The target was a DUF3757 domain-containing protein from Xanthomonadales.

Target sequence: MRLALPLLVVSFPAASSTHLLAPLKDQDAIYGCSWSASSPEIGPGVVLLAEADDSRTLMNIGGSDVELALVDEQGSLARVGDILERTFKAEGIVVKARYRVTWTCPEEDESCEVTRFDVSFDVTSGGRRQTAKATGDFGC

Starting minibinder sequence: NRLKRLLEMLRRMYRKLMRFVRRVIRKNGGMTREDREKFRQRLRKYRKMLMAFLRALRRQRRQQ

This is the structural model for those sequences.
């Protein structure tokens, strides 16, 4: 005869975590033509780095630098005001990023190869979710 | 999409690179050592972006 113990189910609301995102541990992981972003609300330093060819995208999620795959992209990043929406995934992780171009190089500036943006992140990992705002650039 | 973004960046970089060369030659009749170093730095950036484009293009073709 086996005793059935009553399961005490403690229902907690799904945590809206402000601690999923942190600055990258490896701030120098990518040093070529790249995407980078930083966010004072997340912490000091770079919070996203990606190769220009999207072969690597790195974010610190849950205390570790995680490699994310770009799985979807809609929009453009050519002119001030353009909206680009990107979706990244890793196991158990979804990152949605919405970029808005804030500045591009003047045509006459021969040394300037940068597009600047605001970006909002919506990160889901293991039943936790965080949104955060950042600023960054794409270029060399 | 990302191939179009990379290509547009390459066109702008090339246009700016050529504008730099024309301006320096018109001003001085040739490039100084400092001008050549600036040109080499910008050419290296152009080559890096070109390689990124080619890698992205090769990856896309394999997925088709």
């Amino acid at each position: 005869m086996r005793l059935a113990l009553p399961l005490l189910v403690v229902s907690f609301p799904a945590a809206s975590s402000t601690h999923l995102l942190a600055p990258l541990k490896d701030q120098d992981a990518i040093y070529g033509c790249s995407w980078s972003a930083s966010s004072p609300e997340i912490g000091p330093g770079v919070v996203l780095l990606a190769e220009a060819d999207d072969s690597r995208t790195l974010m610190n999620i849950g205390g570790s630098d995680v490699e994310l795959a770009l799985v979807d992209e809609q929009g453009s990043l050519a002119r001030v005001g353009d909206i680009l929406e990107r979706t990244f995934k890793a196991e158990g992780i979804v990152v949605k990023a919405r970029y808005r171009v804030t500045w591009t190089c003047p045509e006459e500036d021969e040394s300037c190869e940068v597009t600047r943006f605001d970006v909002s992140f919506d990160v889901t990992s293991g039943g936790r979710r965080q949104t955060a705002k950042a600023t960054g650039d794409f270029g060399c | 999409n990302r191939l179009k973004r990379l290509l547009e960046m390459l066109r702008r970089m090339y246009r700016k690179l050529m504008r730099f060369v024309r301006r320096v030659i018109r001003k001085n009749g040739g490039m100084t050592r400092e001008d050549r170093e600036k040109f080499r730095q910008r050419l290296r950036k152009y080559r890096k972006m070109l390689m990124a484009f080619l890698r992205a293009l090769r990856r896309q073709r394999r997925q088709q």

Every structure and every effect on binding described here came from computational prediction, and none was measured.

## Variant 1: position 23

With tyrosine in place of Arg23, in the binder's first helix, the design ranked lower than the start, which remained the incumbent, or best design so far. Arg23 had formed a salt bridge with Glu110, in an acidic loop of the target. The uncharged tyrosine found no lasting partner, and binder Arg19 also lost its packing against Glu110, suggesting that the positive charge helped hold this stretch of helix against the loop.

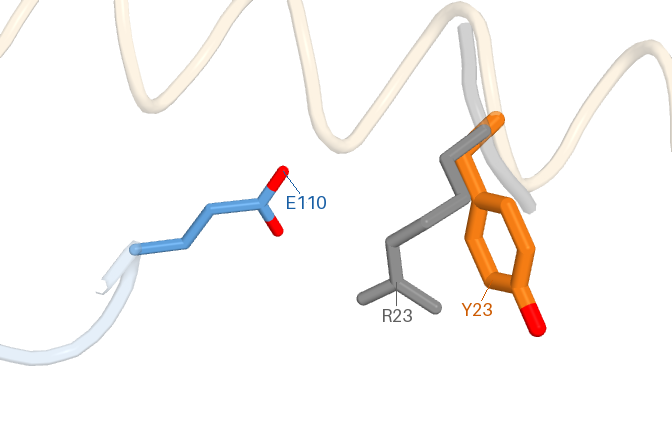
Tyrosine (orange) in place of binder Arg23 (gray), with target Glu110 (blue). In every panel, a dashed line is a polar contact in that particular model; the text counts only contacts that most of the models share.

## Variant 2: positions 12 and 48

Methionine in place of Arg12, together with glutamate in place of Lys48, was computed to be favorable, and this variant became the incumbent. In the first helix, Arg12 had only grazed target Thr115, whereas the flexible, nonpolar methionine packed against target Glu113. In the second helix, position 48 stayed at the fringe of target Gly32 and Cys33 despite its reversed charge. The new packing offered one explanation, but neither mutation was tested alone.

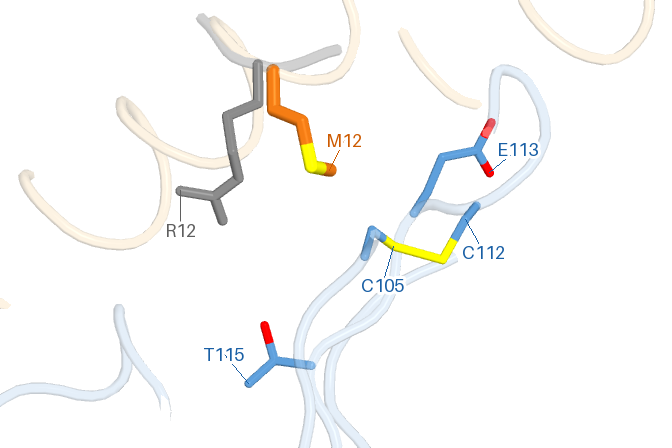
Methionine in place of binder Arg12, with target Cys105, Cys112, Glu113 and Thr115.

## Variant 3: position 20

Histidine in place of Phe20 made predicted binding much weaker and was not kept. Both rings, projecting from the first helix, made only glancing contact with target Glu110. Histidine is smaller and more polar than phenylalanine, but the contacts did not explain so large an effect.

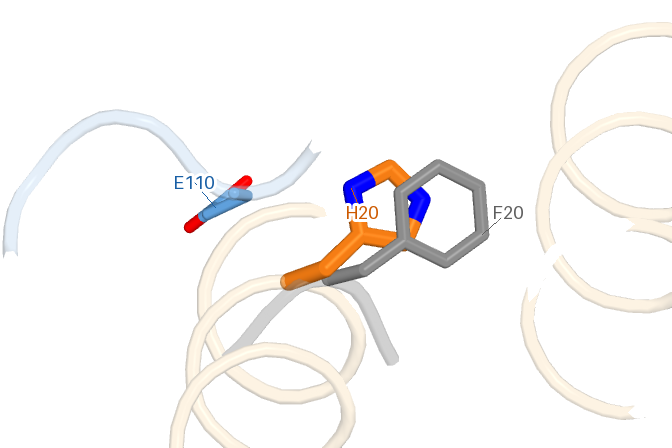
Histidine in place of binder Phe20, with target Glu110.

## Variant 4: positions 2 and 20

A variant with isoleucine in place of Arg2 and leucine in place of Phe20 ranked far lower, and the incumbent stood. Arg2, at the start of the first helix, had rested against target Asp54, while Phe20 had brushed target Glu110. The mutated binder could not be placed reliably on the target, so its contacts were unknown, and either mutation could have been responsible.

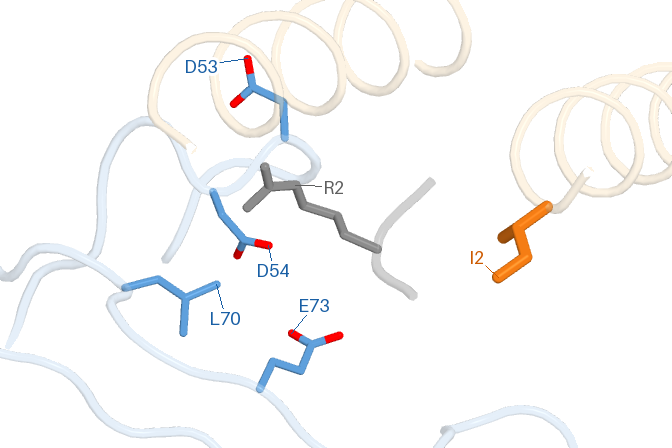
Isoleucine in place of binder Arg2, overlaid on the incumbent's pose, with target Asp53, Asp54, Leu70 and Glu73.

## Variant 5: position 52

The predicted effect of methionine in place of the binder's Ala52 was negative, so alanine stayed. This second-helix residue had packed against the target's own Ala52. Methionine kept that contact and reached target Cys33 and Asp53, and binder Leu6 also gained contact with Asp53. Elsewhere, binder Arg19 lost its hydrogen bond to the backbone of target Glu107. The bulkier side chain may have shifted the binder, a reminder that added contact need not mean a better fit.

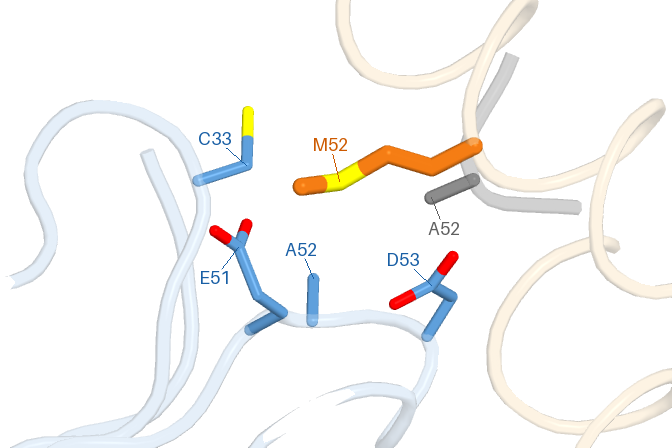
Methionine in place of binder Ala52, with target Cys33, Glu51, Ala52 and Asp53.

## Variant 6: position 42

Lysine in place of Arg42 was predicted to be helpful and was carried forward. From the second helix, arginine had lain against target Glu110 and Ser111. Lysine kept the Glu110 contact and added a hydrogen bond to that residue's backbone. Binder Phe20 now packed against Glu110 too, while binder Arg19 traded its hydrogen bond and salt bridge with target Glu107 for packing against target Glu108. Since the charge was unchanged, lysine's more compact tip probably suited the loop better.

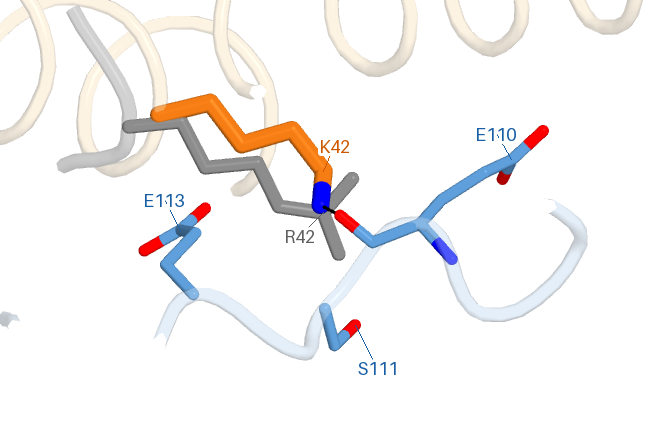
Lysine in place of binder Arg42, with target Glu110, Ser111 and Glu113.

## Variant 7: position 5

Isoleucine in place of Arg5 was computed to be strongly unfavorable and was discarded. This first-helix arginine had packed against target Trp35, Leu77 and Phe138 and formed salt bridges with target Asp54 and Glu73, despite the like charge of target Arg86 nearby. The variant had no dependable docked arrangement. A short, branched hydrocarbon offers neither arginine's reach nor its charge, and the site likely depended on one or both.

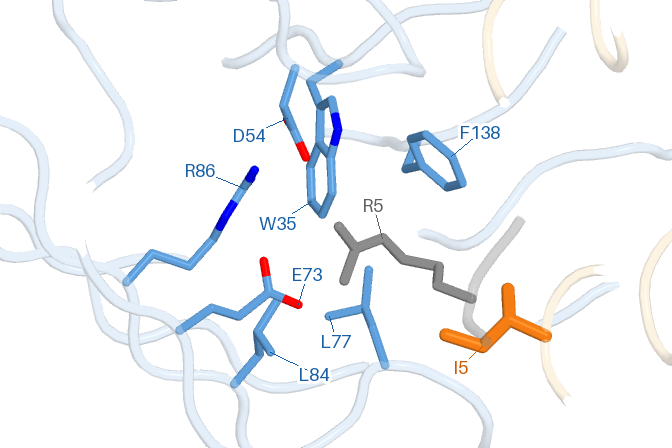
Isoleucine in place of binder Arg5, overlaid on the incumbent's pose, with target Trp35, Asp54, Glu73, Leu77, Leu84, Arg86 and Phe138.

## Variant 8: position 2

With threonine in place of Arg2, predicted binding was stronger, giving a new incumbent. Arginine had packed against target Asp54 and formed a salt bridge with it. Threonine instead hydrogen-bonded to Asp54 and nestled against both it and target Asp53. Elsewhere, binder Arg19 lost its packing with target Glu108, as did binder Arg55 with Asp53. A small polar side chain apparently fitted these aspartates better than a long charged one.

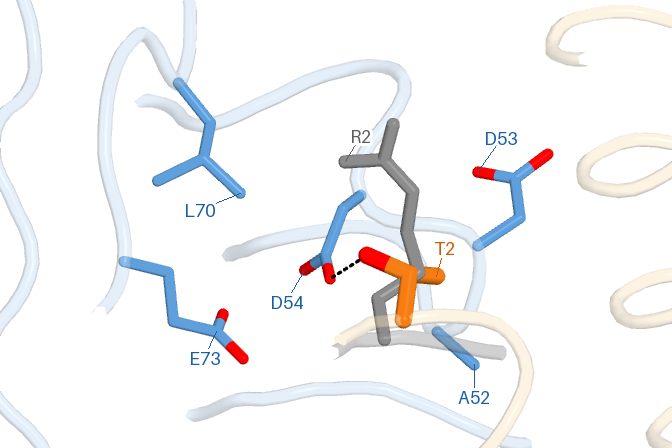
Threonine in place of binder Arg2, with target Ala52, Asp53, Asp54, Leu70 and Glu73.

## Variant 9: position 20

Leucine in place of Phe20, this time alone, had a large negative predicted effect and was dropped. The incumbent's ring lay against target Glu110, whereas the variant's position on the target was uncertain. Leucine is also hydrophobic, so the size or flat shape of phenylalanine seemed to matter. This mutation might therefore have sufficed for the result of variant 4.

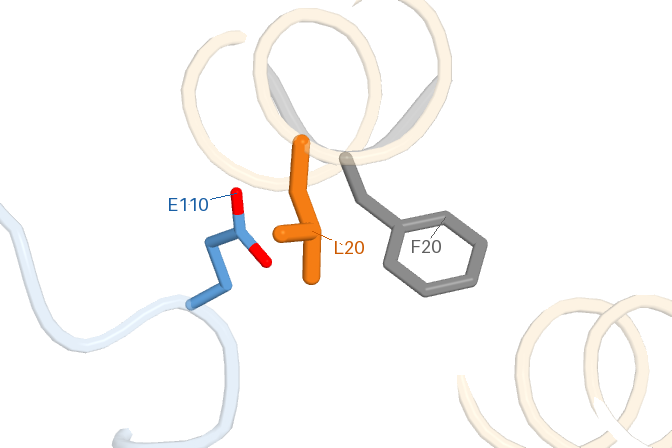
Leucine in place of binder Phe20, overlaid on the incumbent's pose, with target Glu110.

## Variant 10: positions 5 and 15

Glutamate in place of Arg5 and glutamine in place of Arg15 were together predicted to be very harmful, and neither was kept. No trustworthy complex emerged. Glutamate put a negative charge where Arg5 had paired with target Asp54 and Glu73, while glutamine removed the charge that had linked Arg15, further along the first helix, to target Glu107. Repulsion and lost salt bridges were plausible causes, though each mutation's share was unknown.

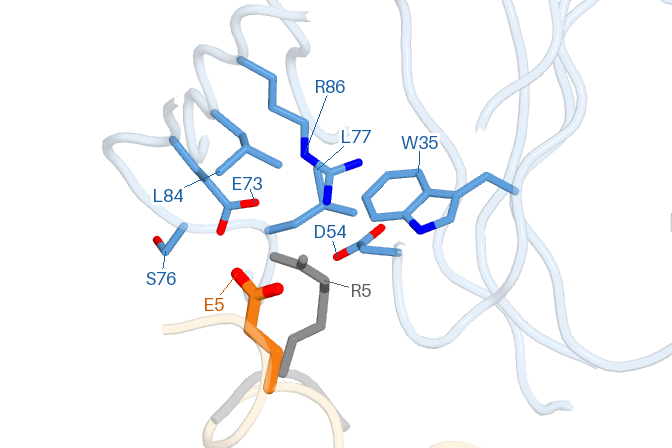
Glutamate in place of binder Arg5, overlaid on the incumbent's pose, with target Trp35, Asp54, Glu73, Ser76, Leu77, Leu84 and Arg86.

## Variant 11: position 42

Serine in place of Lys42 left the ranking about the same, and the incumbent kept its lysine. The hydrogen bond to the backbone of target Glu110 gave way to a faint contact from the much shorter serine. That bond thus appeared dispensable, and the gain in variant 6 may have owed more to removing arginine than to adding lysine.

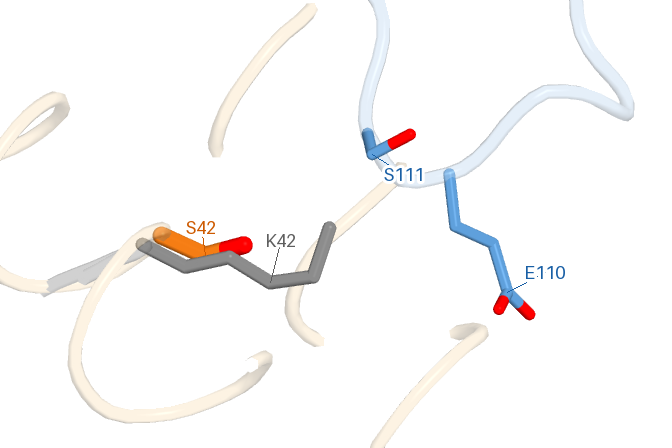
Serine in place of binder Lys42, with target Glu110 and Ser111.

## Variant 12: positions 6 and 20

With glutamate in place of Leu6 and lysine in place of Phe20, predicted binding was far weaker, so the incumbent remained. Leu6, in the first helix, had packed against target Ala52 and Asp53, where a carboxylate might be repelled. Lysine removed the ring that had met target Glu110. The variant's binding geometry was unresolved, and given the sensitivity of position 20, the loss could not be pinned on position 6.

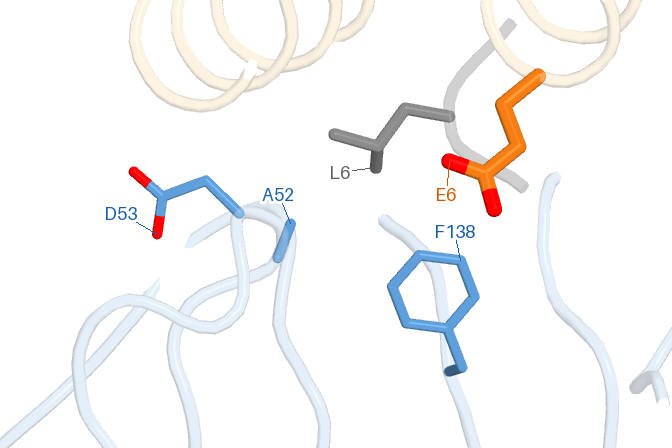
Glutamate in place of binder Leu6, overlaid on the incumbent's pose, with target Ala52, Asp53 and Phe138.

## Variant 13: positions 20 and 42

Combining histidine in place of Phe20 with arginine in place of Lys42 was computed to be highly unfavorable, and both were set aside. The incumbent's residues had converged on target Glu110, Phe20 by packing and Lys42 by a hydrogen bond to its backbone. No reliable new contacts could be read, but the outcome agreed with variants 3 and 6, in which histidine and arginine had each been the lower-ranked option.

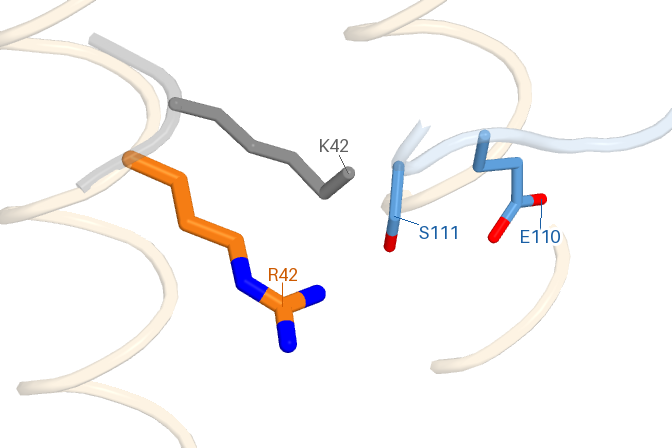
Arginine in place of binder Lys42, overlaid on the incumbent's pose, with target Glu110 and Ser111.

## Variant 14: positions 9 and 16

The variant with lysine in place of Met9 and glutamine in place of Lys16, both in the first helix, ranked lower and was not adopted. Met9 had packed against target Glu113 and Phe138. Lysine kept the Phe138 contact and hydrogen-bonded to target Thr115 and the Glu113 backbone.

Lys16 had hydrogen-bonded to the backbone of target Pro106, Asp109 and Cys112. Glutamine lost the Pro106 bond, along with packing against target Glu107 and Asp109, and binder Arg15 lost its salt bridge to Glu107. Binder Met12, Arg19 and Arg23 gained contacts with target Cys105, Glu107 and Glu110, respectively. A neutral amide may have suited the acidic loop less well, although the mutation at position 9 could also have contributed.

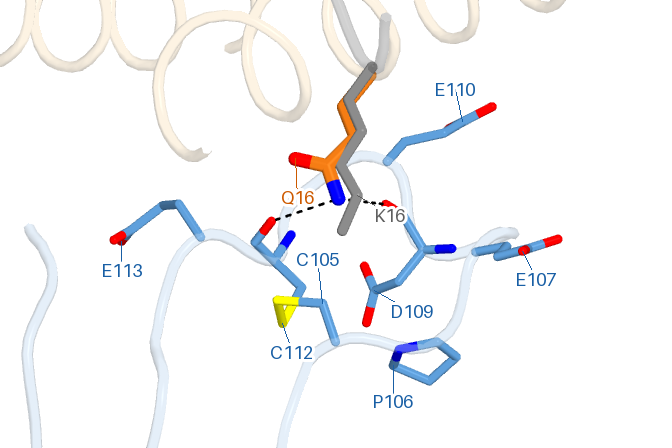
Glutamine in place of binder Lys16, with target Cys105, Pro106, Glu107, Asp109, Glu110, Cys112 and Glu113.

## Variant 15: position 55

Asparagine in place of Arg55 was predicted to be harmless but no improvement, leaving the incumbent unchanged. At this second-helix position, a salt bridge with target Asp53 became simple packing. Binder Arg59 also lost its salt bridge to Asp53, while binder Ala52 gained contact with it. Either these charge pairs contributed little or the new packing made up for them.

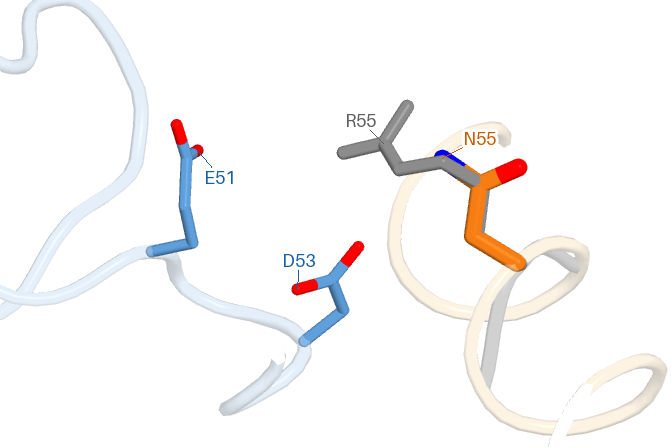
Asparagine in place of binder Arg55, with target Glu51 and Asp53.

## Variant 16: position 48

For asparagine in place of Glu48, the predicted effect was strongly negative, and glutamate stayed. Glu48 had only skimmed target Gly32 and Cys33, and the variant could not be docked with any certainty, so the contacts gave no explanation. Asparagine is a poor helix former and might have unsettled the second helix.

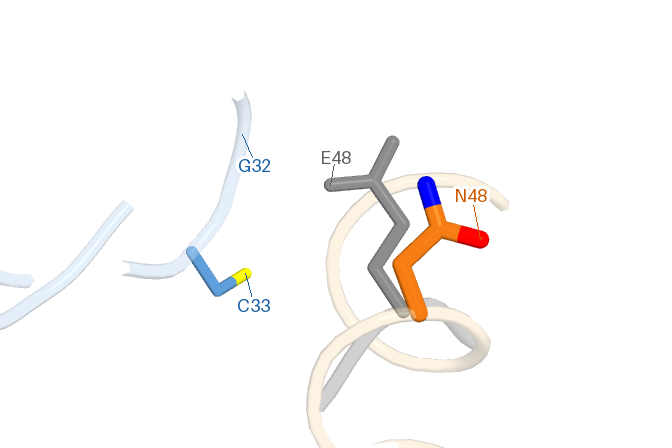
Asparagine in place of binder Glu48, overlaid on the incumbent's pose, with target Gly32 and Cys33.

## Variant 17: position 48

Phenylalanine in place of Glu48 was computed to be roughly neutral and did not displace the incumbent. The ring turned marginal contact with target Gly32 and Cys33 into packing, and binder Met49 gained contact with target Cys140. Position 48 therefore seemed not to require a negative charge. Lysine, glutamate and phenylalanine all suit a helix better than asparagine does, consistent with a structural role.

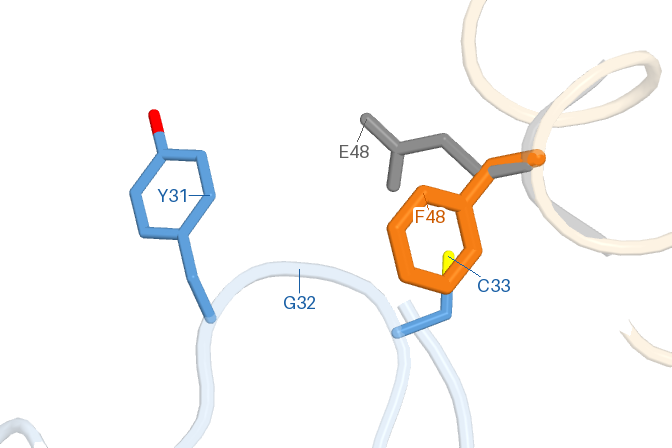
Phenylalanine in place of binder Glu48, with target Tyr31, Gly32 and Cys33.

## Variant 18: positions 16 and 20

With glutamine in place of Lys16 and lysine in place of Phe20, the design ranked much lower and was passed over. Both original residues had engaged the target's acidic loop, Lys16 bonding to its backbone and Phe20 leaning on Glu110. The variant found no well-defined placement. Because glutamine at position 16 had still allowed a defined complex in variant 14, losing the ring was the likelier cause, though neither mutation was isolated.

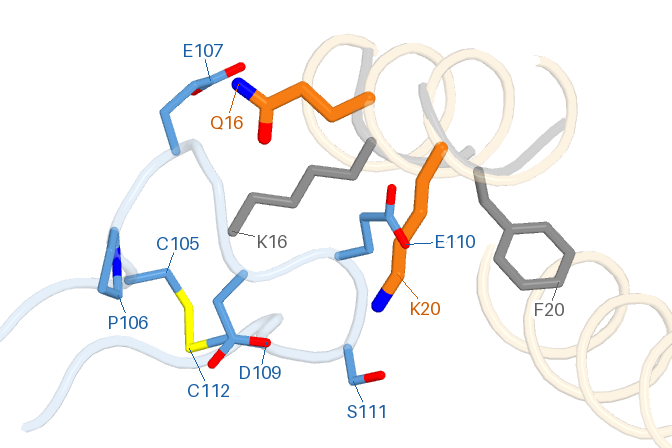
Glutamine in place of binder Lys16 and lysine in place of binder Phe20, overlaid on the incumbent's pose, with target Cys105, Pro106, Glu107, Asp109, Glu110, Ser111 and Cys112.

## Variant 19: position 1

Aspartate in place of Asn1 left predicted binding essentially unchanged, and asparagine was retained. Sitting just ahead of the first helix, both residues hydrogen-bonded to target Glu73 through their own backbone, which probably explained why the side chain made little difference.

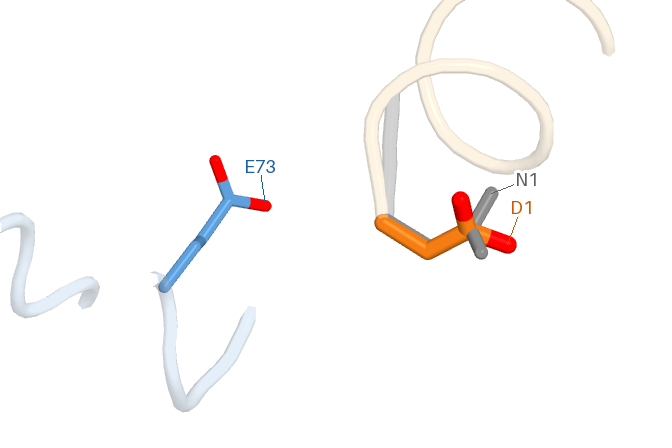
Aspartate in place of binder Asn1, with target Glu73.

## The resulting design

The overall best was variant 8, which ranked far higher than the start and had a confidently predicted interface. It carried threonine in place of Arg2, methionine in place of Arg12, lysine in place of Arg42 and glutamate in place of Lys48.

Final sequence: NTLKRLLEMLRMMYRKLMRFVRRVIRKNGGMTREDREKFRQKLRKYREMLMAFLRALRRQRRQQ

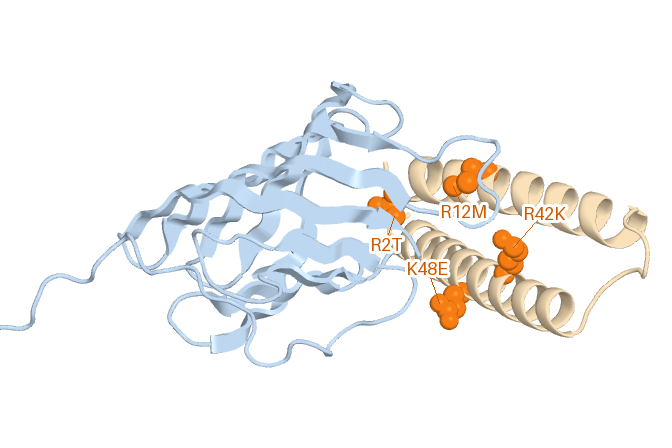
The whole final complex, with the target in pale blue, the binder in pale orange and the side chains that differ from the start as orange spheres.

The predictions favored a binder whose first helix spanned the target's acidic patches. At one end, they favored a small hydrogen-bonding threonine at position 2, beside target Asp53 and Asp54, and a long, positive arginine at position 5, bridging target Asp54 and Glu73 while lying against Trp35 and Phe138. At the loop around target Glu110, they favored phenylalanine at position 20, arginine at 23 and, less certainly, lysine at 16. Binder Leu6, Met9, Met12 and Met13 supplied nonpolar side chains in between, though none was tested alone.

In the second helix, the predictions preferred lysine or serine to arginine at position 42 and the small alanine to methionine at 52, while tolerating phenylalanine at 48 and asparagine at 55. They argued most strongly against asparagine at 48, giving up Arg5, and replacing Phe20, even with another ring or another hydrophobic side chain.